The target was a bacterial glyoxalase/bleomycin resistance protein/dioxygenase.

Target sequence: MDEQPYAAAITFVPVADLHASAVCYGAALGLPLVLDQGGIHIYRVARGGYLGLCQQAAPPIADDRLILTIVTADVDAVYQRLVAAGITTDGPPRENPRYRIYHFFARDPDGYRLEVQRFLHPFDGDERQTR

Starting nanobody, numbered sequentially rather than by an antibody scheme: QVQLQESGGGLVQAGGSLRLSCTTSGFTDSFNNTSWFRQAPGEEREFVGAILTALNYTDYADSVKGRFTISRDNAKNTFYLQMNSLKTEDTAVYYCAAGRGFHLRTRKNVKYWGQGTQVTVSS

Structure prediction before any mutation:
């Protein structure tokens, strides 16, 4: 296997209220907060994959061209936790046969599209299912 | 109809402890959090702490972290604010509250308020 020179990837998005984001990403999704730099929080999504949240005084305008996708074997359990946290979803998880996934969409506190899915076929990045 | 009733307020010496109780009735799954706010004379109500009951997630104002603890007894429909190491600046009317959504720290998302209970911390 070729070694990669990159240790991690972080997606940064602006948010209006880091405390509200913590309810979604910290409490409901269960992501560990790995860095707190005051107005910036970084959550670990997976090995080498992170979500950075930058608090801004003005509410951000959510961009529907961005989907924050989290891959997990536990799609149904995550759905129940998000519903319990009061997060709006597009309905219960369902198969999408075109892409061979089992998934649902939600909106985070700032209106960003959040997708929680598993692949119904082998996927290189799904270390929990292969290990 | 949702109703919230506080009890346990009173006079306490600085450095002391006090436990407030909030009994809830008519509470439904349409509200996902319960919280405590406080108001000193001439000030706006300020956030003290909240619990997202279904997830056992708590959040606290920086001024009370490490001194105050929220807990819940679902069998009794009651949640508590345990206040330790009290300071004179903790003197306020304390309100329990119920709300919905992610924005736990703002009074703007509170749907129901209790009547309030006075806590006075003397030096």
């Amino acid at each position: 296997m070729d070694e990669q020179p990159y240790a991690a990837a972080i997606t940064f998005v602006p948010v209006a209220d880091l405390h509200a984001s913590a309810v979604c990403y910290g409490a409901a999704l269960g992501l560990p907060l790995v860095l707190d730099q005051g107005g910036i929080h970084i959550y670990r999504v997976a090995r080498g994959g992170y979500l950075g949240l930058c608090q801004q005084a003005a509410p951000p305008i959510a961009d529907d061209r961005l989907i924050l996708t989290i891959v997990t074997a536990d799609v149904d359990a995550v759905y129940q936790r998000l519903v319990a946290a009061g997060i709006t979803t597009d309905g219960p998880p369902r198969e999408n046969p075109r892409y061979r996934i089992y998934h649902f969409f939600a909106r985070d506190p700032d209106g960003y599209r959040l997708e929680v899915q598993r692949f119904l076929h082998p996927f290189d990045g799904d270390e929990r299912q292969t290990r | 109809q949702v109703q919230l009733q506080e009890s346990g307020g009173g006079l306490v010496q600085a450095g002391g402890s006090l436990r407030l109780s909030c009994t809830t009735s008519g509470f439904t799954d349409s509200f996902n959090n319960t919280s405590w706010f406080r108001q000193a004379p001439g000030e706006e109500r300020e956030f003290v702490g909240a619990i997202l009951t279904a997830l056992n997630y708590t959040d606290y104002a920086d001024s009370v972290k490490g001194r105050f603890t929220i807990s819940r007894d679902n069998a009794k429909n009651t949640f508590y604010l345990q206040m330790n190491s009290l300071k004179t600046e903790d003197t306020a009317v304390y309100y329990c509250a119920a709300g919905r959504g992610f924005h736990l720290r703002t009074r703007k998302n509170v749907k129901y308020w209790g009547q309030g209970t006075q806590v006075t911390v003397s030096s």

All structures and binding effects were computed rather than measured, and experiments might show otherwise.

The first trial introduced Tyr57Val into the binder's CDR2, where the tyrosine lay against the target's helical residues Val23 and Ala27. The predicted result was much poorer binding, and the starting design remained the running best. The variant could not be placed reliably on the target. A short, branched valine probably could not reach the surface that the aromatic ring had covered.

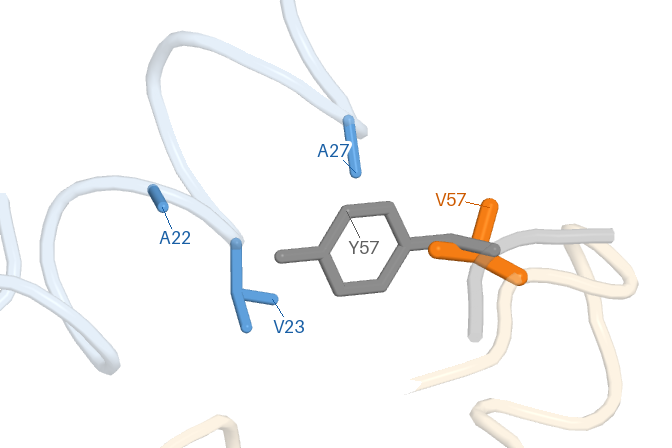
Tyr57Val with target Ala22, Val23 and Ala27, showing the old side chain in gray, the new one in orange and target residues in blue. Here and below, any dashes link polar atoms that lie close in one sampled model; some don't hold up in repeat predictions, and the text doesn't count them.

Leu104Lys altered a CDR3 leucine that also touched target Val23. The variant's affinity was estimated to be far lower than that of the running best, and leucine was kept. No dependable complex emerged, plausibly because a charged amine was costly to remove from water beside a nonpolar valine.

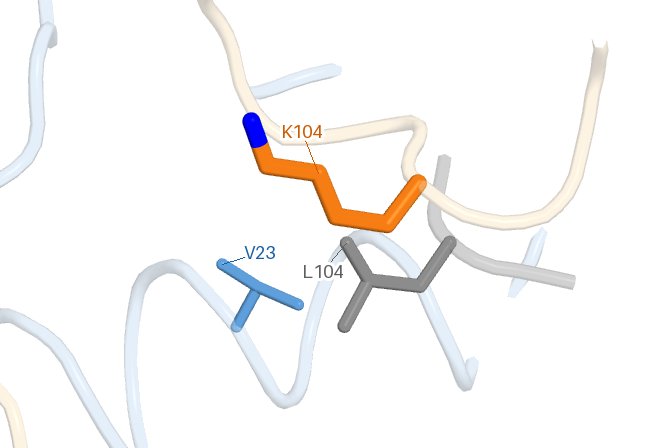
Leu104Lys beside target Val23.

The third trial, Leu104Trp, exchanged the same leucine at target Val23 for a large aromatic residue. Modelled binding was severely impaired, and the mutation was dropped. The binding geometry was uncertain, but the result suggested that hydrophobicity was not enough and that the space suited to leucine could not hold a rigid indole.

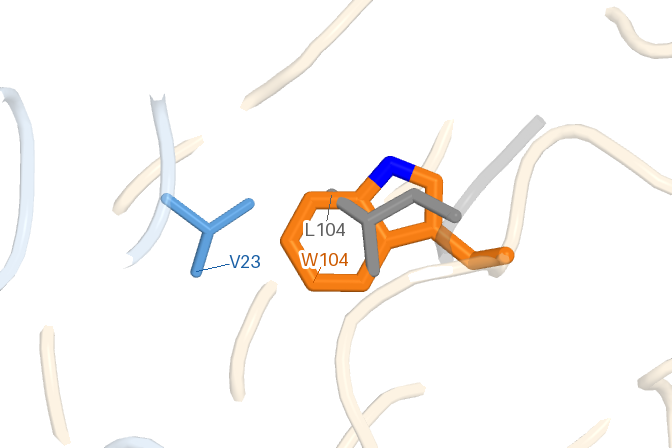
Leu104Trp beside target Val23.

Arg105Leu changed the next CDR3 residue, which rested against His19 in a target helix. The prediction was for much poorer binding, so arginine stayed. With no trustworthy placement of the variant, the cause could only be inferred: leucine lacked both the reach of arginine and the flat, polar guanidinium group that can stack on a histidine ring.

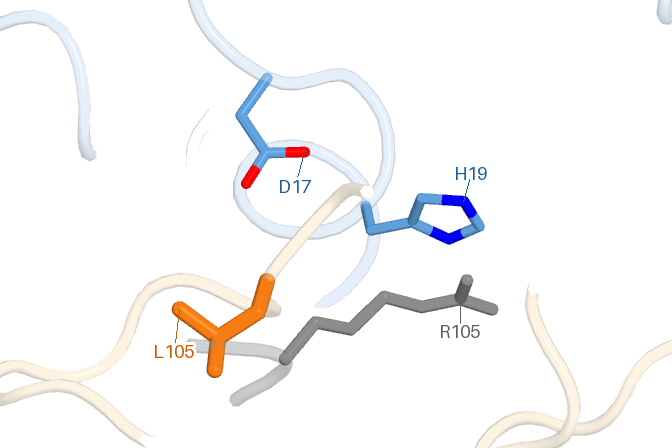
Arg105Leu with target Asp17 and His19.

In CDR2, Leu52Thr replaced another side chain in contact with target Val23. Affinity was estimated to be lower than that of the running best, and the variant was set aside. Thr52 made no persistent contact with the target, probably because the shorter, more polar side chain fell short of the valine.

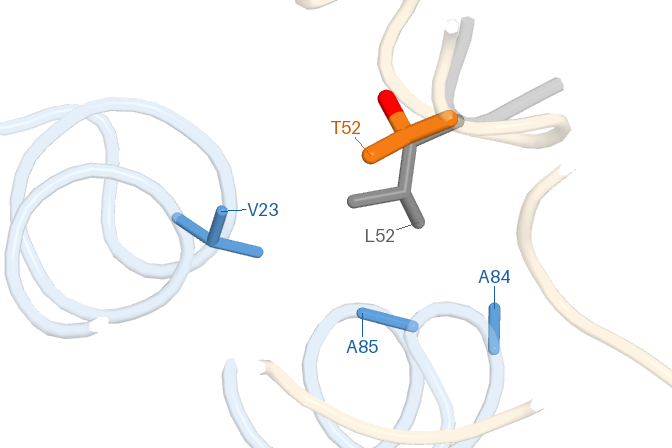
Leu52Thr with target Val23, Ala84 and Ala85.

Arg105Ala reduced the arginine facing target His19 to a methyl side chain. Binding was predicted to be greatly impaired, leaving the starting design in place. The complex was poorly defined. Since a small residue fared badly just as leucine had, the loss of arginine's own interactions seemed a likelier cause than crowding.

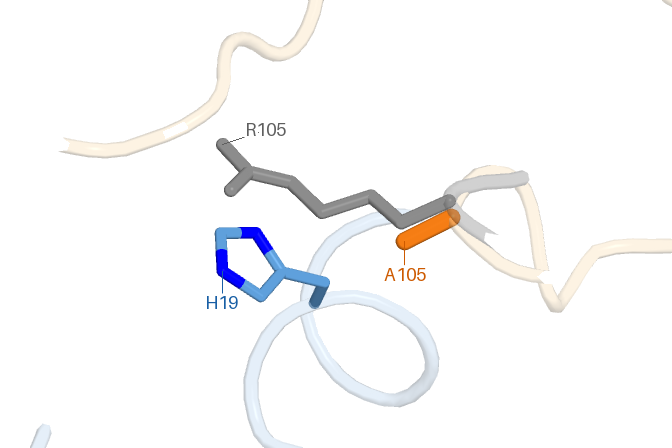
Arg105Ala beside target His19.

The seventh trial, Asn32Thr, fell in CDR1, where the asparagine formed a hydrogen bond to the backbone of target Ala85. The computed outcome was improved binding, and this variant became the running best. In place of the hydrogen bond, Thr32 sat against target Ala84, Ala85 and Gly86, where a helix gave way to a loop. Its compact, methyl-bearing side chain may have fitted these small residues well enough to outweigh the lost polar interaction.

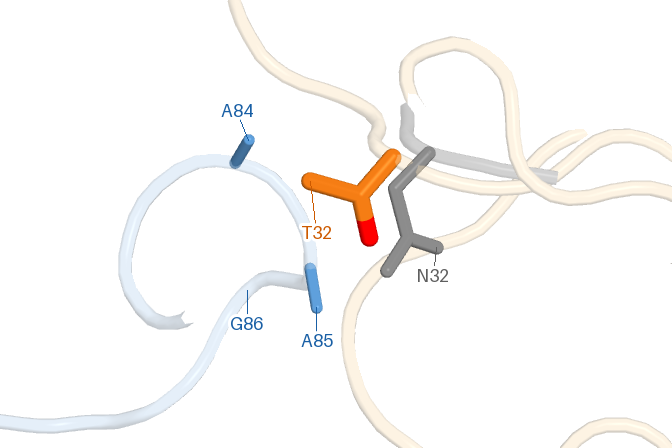
Asn32Thr with target Ala84, Ala85 and Gly86.

With Thr32 carried forward, Tyr57Met replaced the CDR2 ring covering target Val23 and Ala27. Estimated affinity fell below that of the running best, and tyrosine was retained. Met57 still reached both residues, but nearby contacts shifted: binder Leu52 left target Val23 for Ala85, and binder Ala54 met target Ala84. Flexible methionine apparently supplied the length without the broad, rigid face that helped to seat the loop.

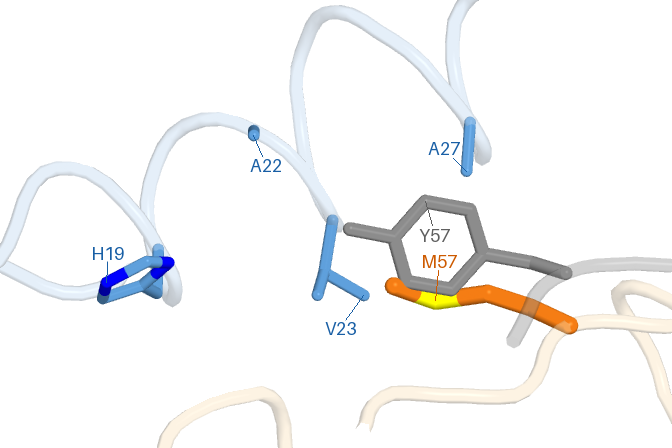
Tyr57Met with target His19, Ala22, Val23 and Ala27.

Arg105Leu was then tested in the Thr32 background, where the arginine both touched target His19 and formed a hydrogen bond to it. Modelled binding was sharply impaired, and the running best was unchanged. As before, no convincing bound arrangement was found, consistent with leucine being unable to reproduce arginine's interaction with the histidine.

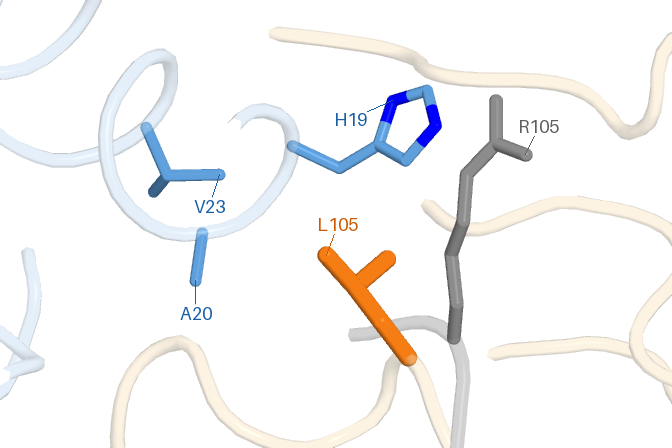
Arg105Leu, superimposed on the earlier design's pose, with target His19, Ala20 and Val23.

Phe102Asp affected a CDR3 ring that contacted the target's helical Ala20, Val23 and Cys24 and its loop residues Ile87 and Pro109. Predicted binding came out far poorer, and the mutation was discarded. The variant had no well-defined position on the target. A carboxylate among these largely nonpolar residues would probably have shed its water with little compensation.

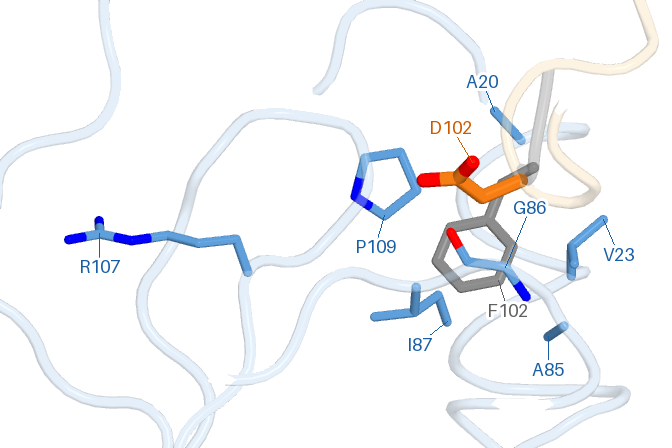
Phe102Asp with target residues including Ala20, Val23, Ile87 and Pro109.

The eleventh trial, Thr106Arg, changed a CDR3 residue that had no lasting contact with the target. Affinity was estimated to be higher than that of the running best, so Asn32Thr/Thr106Arg was carried forward. Arg106 did not engage the target consistently either, and binder Arg105 lost its hydrogen bond to target His19 while remaining against that residue. The contacts did not explain the gain.

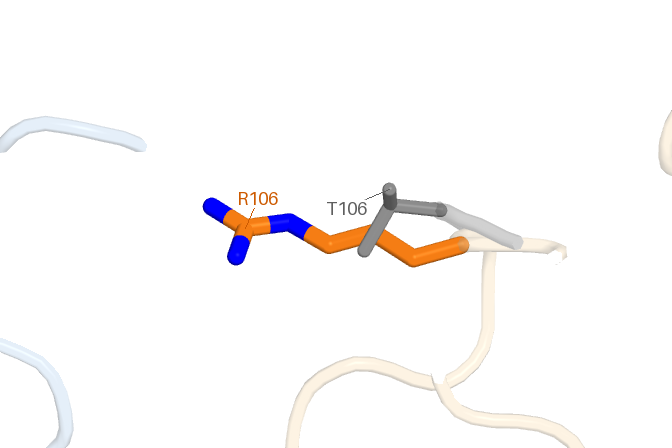
Thr106Arg, with no target residue near enough to be drawn.

On this background, Arg105His substituted an imidazole for the guanidinium-bearing side chain at target His19. Binding was computed to be heavily impaired, and arginine was again kept. The new contacts could not be assigned with confidence. A flat, polar group alone appeared insufficient, which pointed to arginine's length, its charge or both.

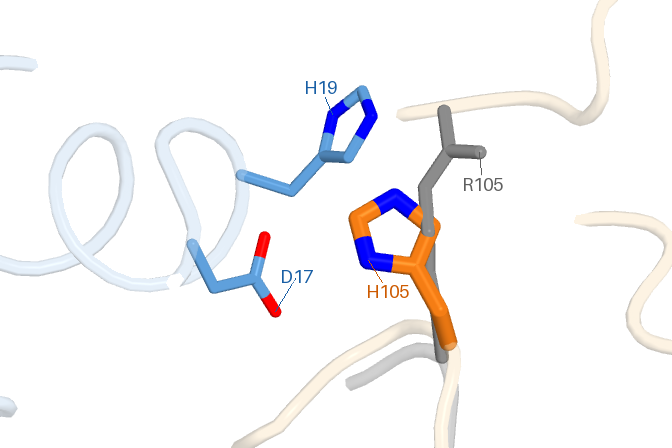
Arg105His, superimposed on the earlier design's pose, with target Asp17 and His19.

Tyr57Leu placed an aliphatic residue at the CDR2 position spanning target Val23 and Ala27. The predicted effect was much poorer binding, and the mutation was not adopted. No reliable complex was obtained. Valine, methionine and leucine had all fallen short of tyrosine, suggesting a need for an extended aromatic surface, which the longer, unbranched methionine perhaps imitated best.

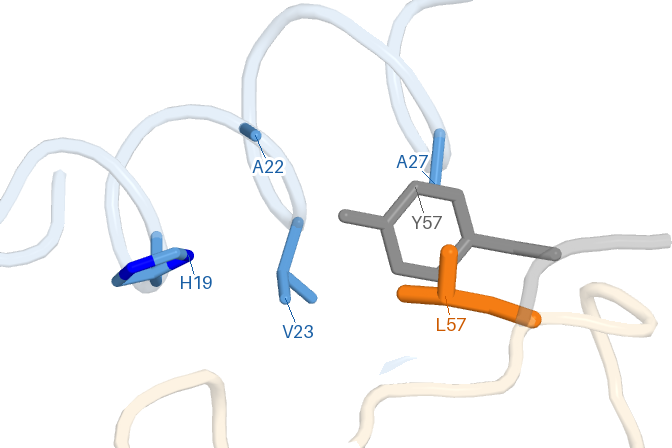
Tyr57Leu with target His19, Ala22, Val23 and Ala27.

Further along CDR2, Asp59Pro replaced an aspartate that only grazed target His19. The variant's estimated affinity was far below that of the running best, so aspartate stayed. Its mode of binding was unresolved. So marginal a contact hardly accounted for the loss, and proline, which restricts the backbone and lacks an amide hydrogen, may instead have distorted the segment carrying binder Tyr57.

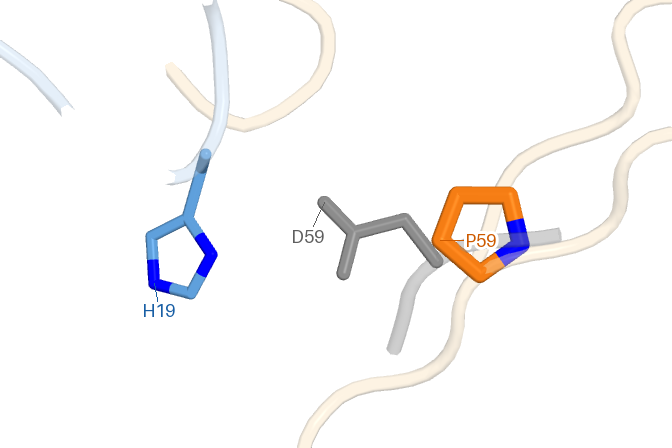
Asp59Pro beside target His19.

Phe102Val shortened the CDR3 side chain that, in the running best, touched target Ala20, Val23, Ile87, Asp108 and Pro109. Modelled binding was improved, and the mutation joined those already retained. Val102 kept all of these contacts except that with Asp108, and binder Leu55 gained contact with target Ala84. Taken with the aspartate variant, this suggested that the site needed a nonpolar residue but not a ring, and that less bulk may have let CDR2 settle closer.

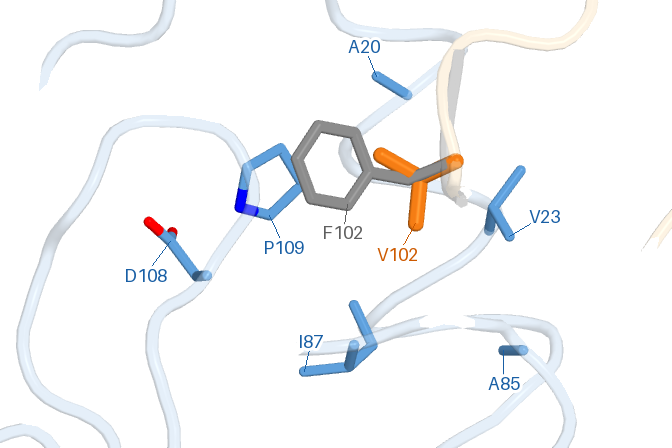
Phe102Val with target Ala20, Val23, Ala85, Ile87, Asp108 and Pro109.

His103Asn changed the neighbouring CDR3 residue, which leaned on target Ala20. The calculation gave much poorer binding than for the running best, and histidine was kept. The variant could not be positioned with any certainty. Asparagine can mimic some of histidine's hydrogen bonding, so the ring itself may have mattered, either in covering the alanine or in shaping the loop.

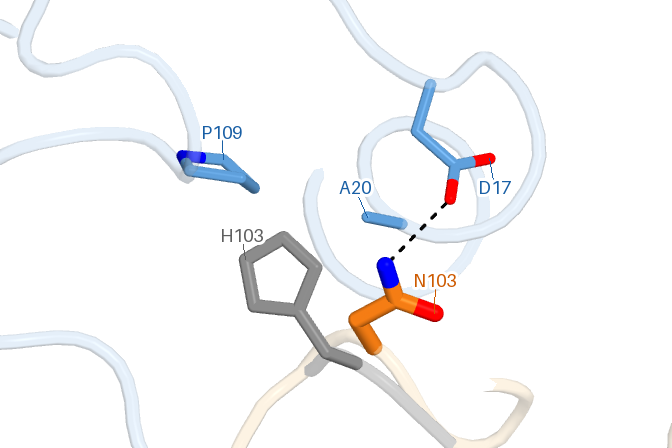
His103Asn with target Asp17, Ala20 and Pro109.

The highest-ranked design in the series was Asn32Thr/Phe102Val/Thr106Arg. It was predicted to bind far better than the starting nanobody, and its interface was modelled with confidence.

Final sequence: QVQLQESGGGLVQAGGSLRLSCTTSGFTDSFTNTSWFRQAPGEEREFVGAILTALNYTDYADSVKGRFTISRDNAKNTFYLQMNSLKTEDTAVYYCAAGRGVHLRRRKNVKYWGQGTQVTVSS

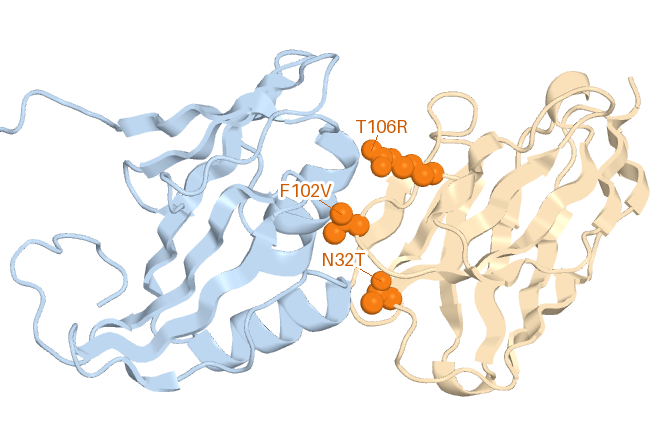
The whole final complex, with the target in pale blue, the binder in pale orange and the side chains that differ from the start as orange spheres.

Overall, the predictions favored a binder that covered the target's nonpolar helical surface around Val23 with side chains of closely matched shape. Binder Leu52, Tyr57, Val102 and Leu104 all converged on that valine. Leucine was preferred to threonine at position 52 and to lysine or tryptophan at 104, tyrosine to every nonaromatic residue tried at 57, and a compact hydrophobic residue to a larger or charged one at 102. Alongside this core, the small, branched Thr32 suited the target's Ala84, Ala85 and Gly86, while binder Leu55, which was never varied, bridged target Ala28, Arg81, Ala84 and Ala85.

The predictions also favored a histidine ring at binder position 103 against target Ala20 and a long, positively charged arginine at 105 against target His19, with arginine at 106 helping for reasons that remained unclear. They argued against putting charge into the nonpolar patch, adding bulk at 104, shortening the side chains at 52, 57, 103 or 105, and introducing proline at 59.